Designing a minibinder for a Haloarcula Pcc1-like subunit

The target is the Pcc1-like subunit of the KEOPS complex from Haloarcula.

Target sequence: MTAPHQTHLTAEYDSAAQARAIERSIRPEIDDIEGDRTTARLGRDGQRVELTVAATDLVALRAGINTWLTLRGVAEDALVGRK

Starting binder: SILRGIEIELIVAGMNEADRQRVDAFARRALTDPEDTVRVRMISPDILQVVMEAPKDTPSFRTLADEVMDEMERILQ

Modelled complex:
Amino acid sequence: MTAPHQTHLTAEYDSAAQARAIERSIRPEIDDIEGDRTTARLGRDGQRVELTVAATDLVALRAGINTWLTLRGVAEDALVGRK
Amino acid sequence: SILRGIEIELIVAGMNEADRQRVDAFARRALTDPEDTVRVRMISPDILQVVMEAPKDTPSFRTLADEVMDEMERILQ
């Protein structure tokens, strides 16, 4: 059985250590993406943080993309710090 | 920024040939800048790729992603 729509989201960082830190920040929040209409799987390959979202419709898929963009941005801001 | 690049691949079920042509036309027309770090294109019959290299901030990529999803929803309704 194939999900009607899927998205593969990749963010590449300057180092594997940075990518790992981002992944660890996002992983507890993956539940915010999953729901009745979506499933999500987070992973990392070296300097790349990867998320796959499968959704029953494009509205749900879009919501998953936007949540990931927010979580990624927050994680990056926290990692870089502002001082 | 520590972000080198960000990519979305959309794998969309149910596109007929006319839908694919509309998505491809959209990709060629609105979101590609040959001197820029942005690429939007169909990389297979049912995968649309969106890449932004060295994005300055999340709002820039969010705007791009919103434009892409707006058009995909419009085409595939």

Nothing here is measured: every structure and every outcome is a computed prediction.

1. Problem: Is binding better after D to E at position 66, in the binder's second helix, or not? Solution: Not better; it is predicted to be about unchanged. D66 forms a salt bridge with target R62, whereas the longer glutamate only grazes target R62 and N66. This particular bridge therefore seems dispensable. The starting design remains the incumbent, the best so far.

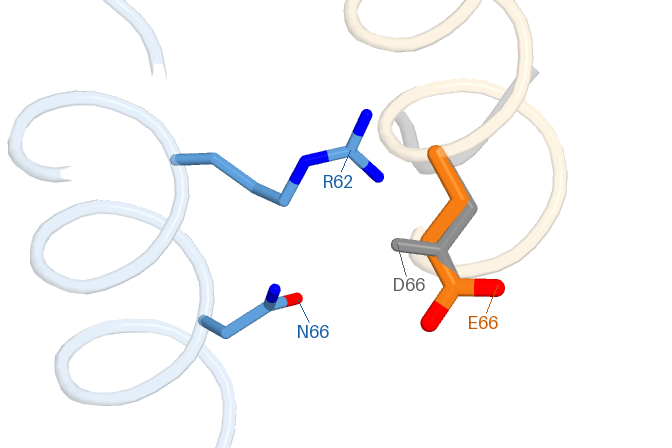
D to E at position 66, with the old side chain gray, the new one orange, and target R62 and N66 blue. In every panel, a dashed line is a polar contact in that particular model; the description keeps to bonds found in a majority of the models.

2. Problem: Does E to D at position 9, in the binder's first strand, strengthen its hold on the target? Solution: No, modelled binding stays roughly where it is, and the incumbent stands. Both residues hydrogen-bond to target T7 and H8 through the backbone, which plausibly makes side-chain length unimportant.

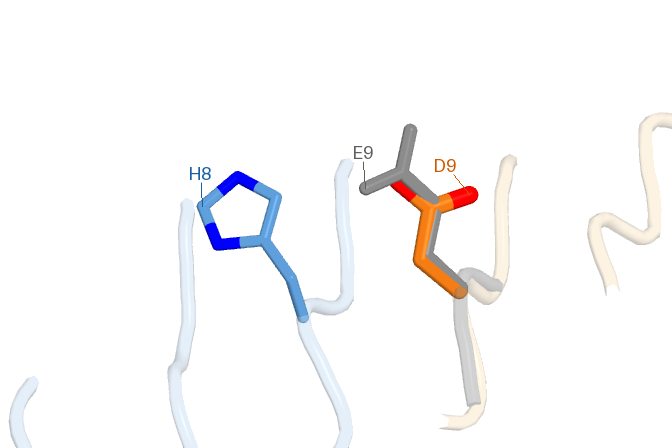
E to D at position 9, beside target H8.

3. Problem: The claim is that L to F at position 3, in the binder's opening loop, beats the incumbent. Agree or disagree? Solution: Disagree; this candidate is predicted to bind worse. L3 rests against target A11 and Y13. The aromatic ring keeps Y13 but trades A11 for target E76, suggesting that it fits poorly where leucine sits.

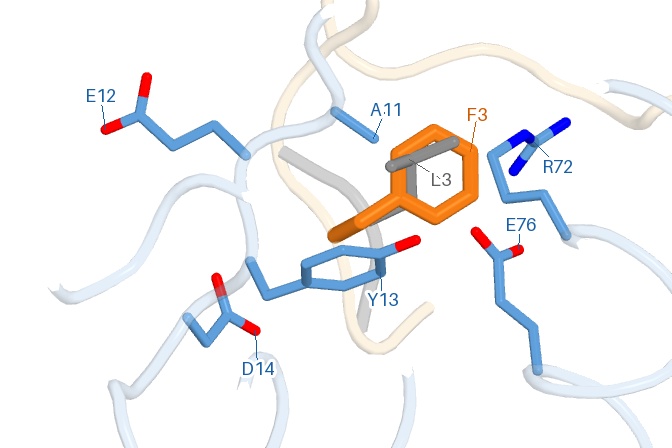
L to F at position 3, with target A11, E12, Y13, D14, R72 and E76.

4. Problem: Should we prioritize E to S at position 7, in the first strand, when choosing binders to make? Solution: Yes; predicted binding rises sharply, and this candidate becomes the incumbent. Both residues pair with the backbone of target T10, so the local contact does not explain the gain. Elsewhere some contacts lapse, while binder I8, V12 and D57 newly meet target I65, L58 and R72, respectively. A small side chain may let the strand settle differently.

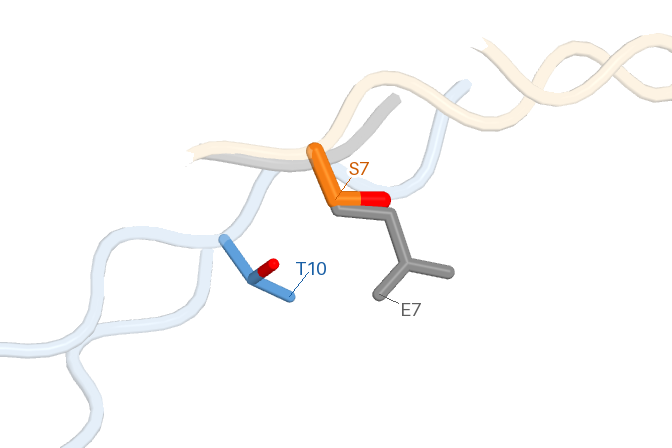
E to S at position 7, beside target T10.

5. Problem: Is binding better after E to H at position 73, in the second helix, or not? Solution: Not. It is computed to be far worse. E73 lies against target L58 and forms a salt bridge with target R62. Histidine, usually neutral, loses the bridge and scarcely reaches L58, so the charge, the packing or both probably matter here.

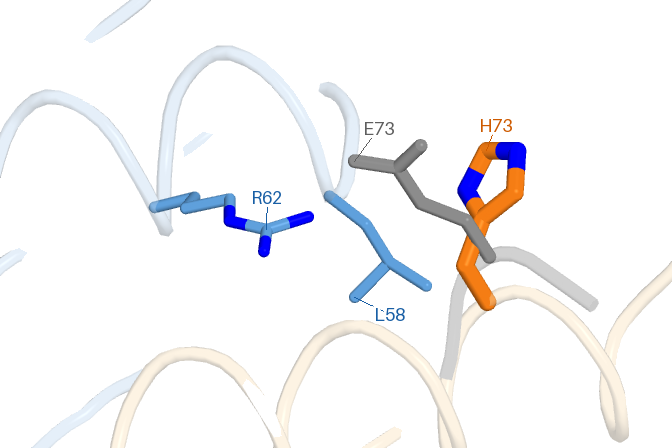
E to H at position 73, with target L58 and R62.

6. Problem: Does I to F at position 8, in the first strand, tighten the binder's grip? Solution: No, predicted binding weakens. Either side chain touches target L9 and I65, but with phenylalanine, binder V12 leaves target L58 and binder A13 loses its hydrogen bond to target H5. Despite gains elsewhere, the bulkier ring may unsettle the end of the strand.

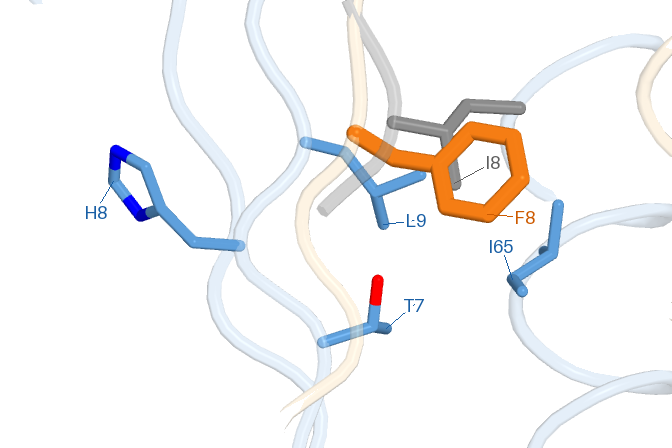
I to F at position 8, with target T7, H8, L9 and I65.

7. Problem: Suppose someone claims that I to R at position 2, in the opening loop, improves on the incumbent. Do you agree? Solution: Disagree; the two are predicted to be about equal. Arginine gives up isoleucine's packing against target Y13, Q18, L79 and V80 but keeps the backbone hydrogen bond to target D14. That packing apparently counts for little, or is offset elsewhere.

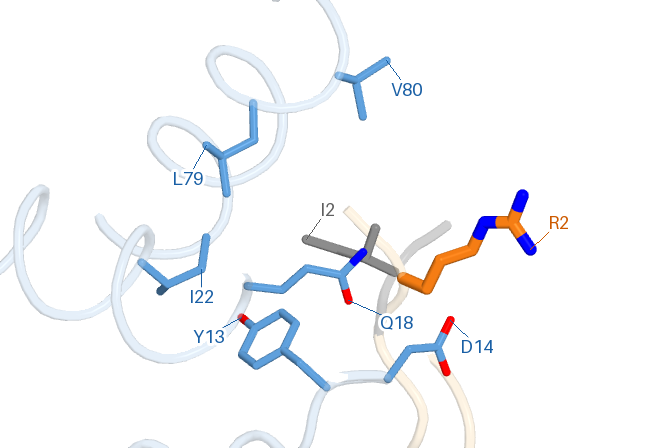
I to R at position 2, with target Y13, D14, Q18, I22, L79 and V80.

8. Problem: Does L to M at position 3, in the opening loop, deserve priority? Solution: No, move it down the queue; expected binding falls. Flexible methionine keeps leucine's contact with target Y13 but reaches target R72 in place of A11. Phenylalanine also loses A11, which points to that contact as leucine's likely advantage.

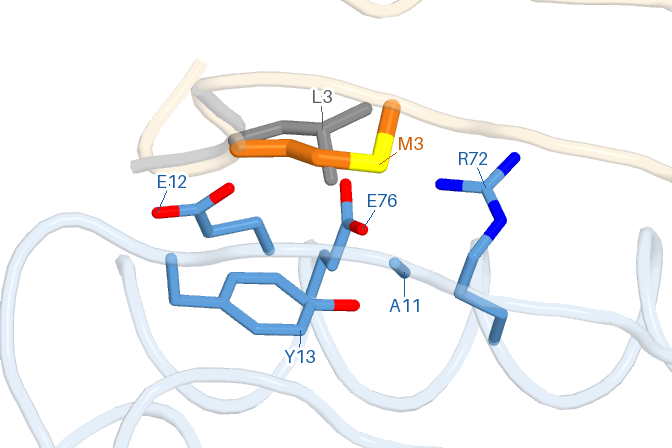
L to M at position 3, with target A11, E12, Y13, R72 and E76.

9. Problem: Is binding better after I to L at position 2, in the same loop? Solution: Not better; the prediction is essentially unchanged, and I2 stays. Leucine preserves the contacts with target Y13, D14, Q18, L79 and V80 and adds target E76, to no evident benefit.

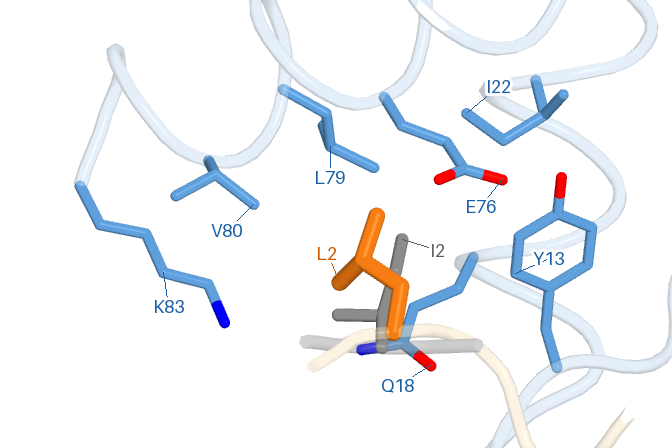
I to L at position 2, with target Y13, Q18, I22, E76, L79, V80 and K83.

10. Problem: Does M to Y at position 69, in the second helix, strengthen the hold? Solution: No, computed binding stays about level, so M69 remains. Tyrosine keeps methionine's contacts with target R62 and I65, leans on target L58, and hydrogen-bonds to the backbone of L58 and V59. Binder I8 and M72 meanwhile lose contact with target I65 and L58, respectively, perhaps cancelling the gain.

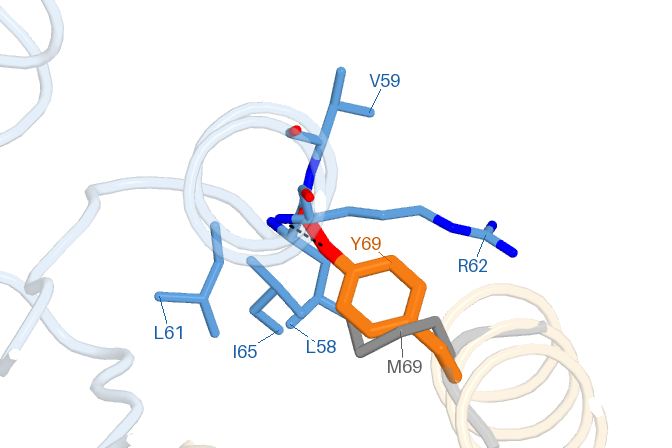
M to Y at position 69, with target L58, V59, L61, R62 and I65.

11. Problem: The claim is that S to T at position 7, in the first strand, makes a better binder than the incumbent. Agree or disagree? Solution: Disagree; it is predicted to bind far worse. The backbone bond to target T10 survives, and losses farther off, at binder R62 and M72, offer no clear explanation. Since glutamate and threonine both trail serine, this position may have little room.

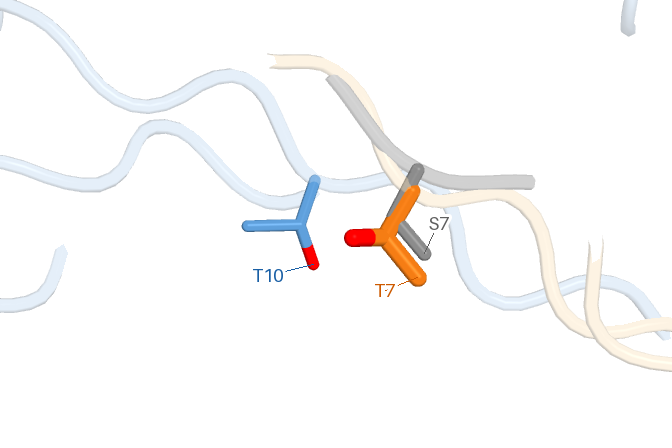
S to T at position 7, beside target T10.

12. Problem: Should we prioritize I to N at position 11, in the first strand? Solution: No; modelled binding drops steeply. I11 pairs with the backbone of target Q6, whereas asparagine meets target P4 and H5 as the binder shifts. At the strand's other end, binder L3 now pairs with target E12, and binder I2 loses target D14. The strand appears to slip out of register.

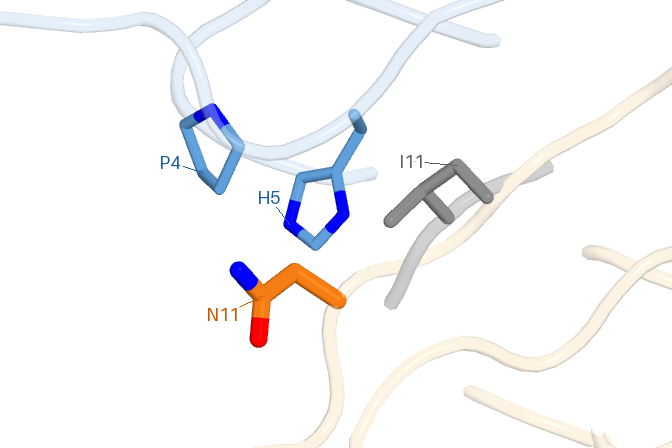
I to N at position 11, with target P4 and H5 and the old binder laid onto the new pose.

13. Problem: Is binding better after R to I at position 4, in the first strand, or not? Solution: Better, yes, by prediction, and this candidate, which retains S7, becomes the incumbent. Isoleucine forfeits arginine's salt bridge with target D14 but still touches target Y13 and D14, and now packs against target E12 as well as bonding to its backbone. Beta-branched residues favor strands, which, with the added packing, may outweigh the lost charge pair.

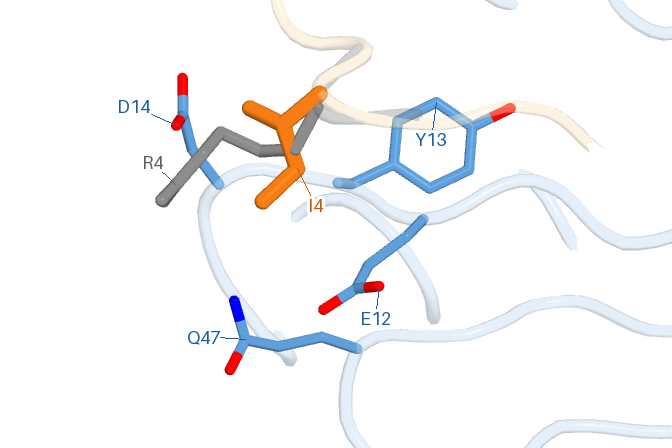
R to I at position 4, with target E12, Y13, D14 and Q47.

14. Problem: Does G to P at position 5, in the first strand, strengthen binding? Solution: No, predicted binding becomes far weaker. Proline retains a backbone bond with target E12 and adds packing there, but binder I2 loses target Y13, D14 and Q18. Proline restricts the backbone and lacks an amide hydrogen, so it probably distorts the strand and the preceding loop.

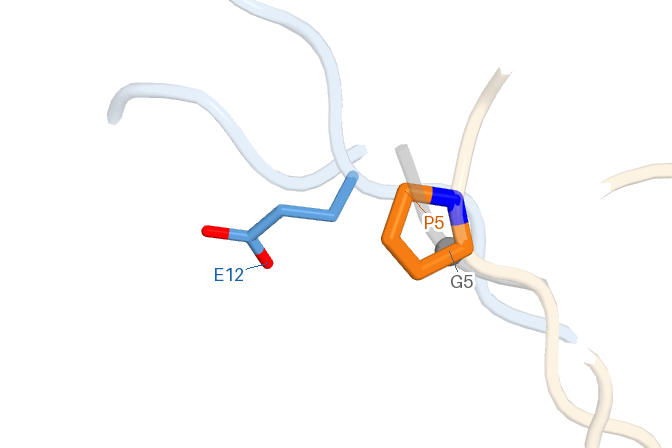
G to P at position 5, beside target E12.

15. Problem: Someone claims that I to V at position 2, in the opening loop, outdoes the incumbent. Agree or disagree? Solution: Disagree; expected binding is about equal, and I2 is kept. The shorter valine no longer reaches target I22 but holds target Y13, Q18 and L79 and the backbone bond to D14. Again the position looks tolerant.

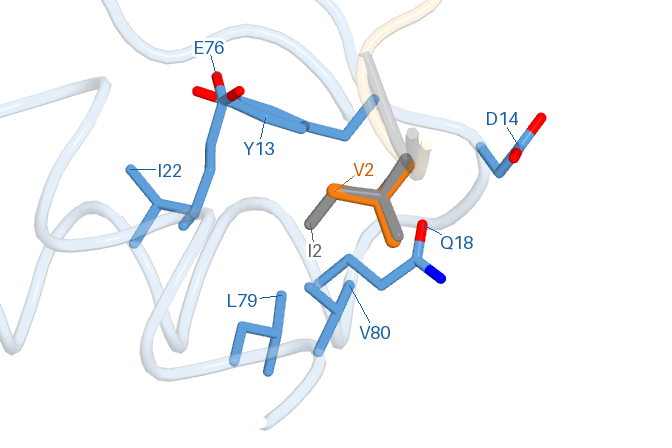
I to V at position 2, with target Y13, D14, Q18, I22, E76, L79 and V80.

16. Problem: Should I to E at position 11, in the first strand, be a priority to make? Solution: No, set it aside; predicted binding falls heavily. Isoleucine's pairing and packing with target Q6 give way to contacts with target P4 and H5. As with asparagine, the binder shifts and its L3 pairs with target E12. Both polar replacements thus suggest that isoleucine helps fix the register.

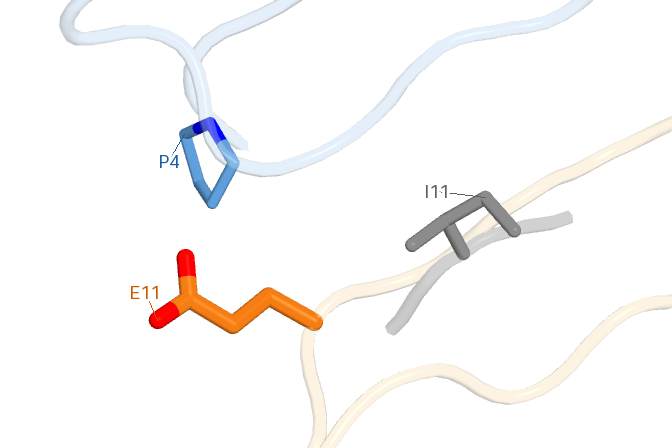
I to E at position 11, with target P4 and the old binder laid onto the new pose.

The best design of the series is candidate 13, which carries E to S at position 7 and R to I at position 4. It is predicted to bind far better than the start, with a confidently modelled interface.

Final binder: SILIGISIELIVAGMNEADRQRVDAFARRALTDPEDTVRVRMISPDILQVVMEAPKDTPSFRTLADEVMDEMERILQ

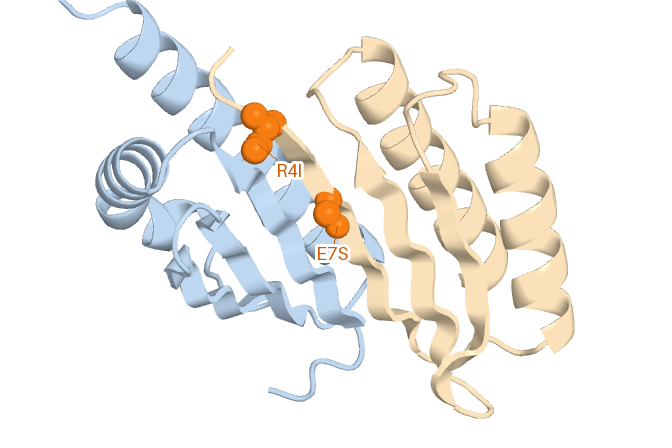
The whole final complex, with the target pale blue, the binder pale orange, and the side chains that differ from the start as orange spheres.

What, then, does this target want? The predictions favor a binder strand and its preceding loop that run along target P4 to D14, joined backbone to backbone. Among the residues tried, they favor leucine at position 3, isoleucine at 4, 8 and 11, glycine at 5 and a small serine at 7. They also favor a binder helix lying across target L58, R62 and I65, with glutamate at position 73 reaching both L58 and R62. Binder positions 2, 9, 66 and 69 tolerate the replacements tried without gaining from them.

The predictions argue most strongly against proline at binder position 5, glutamate or threonine at 7, asparagine or glutamate at 11, and histidine at 73. They also disfavor phenylalanine at 3 or 8 and methionine at 3.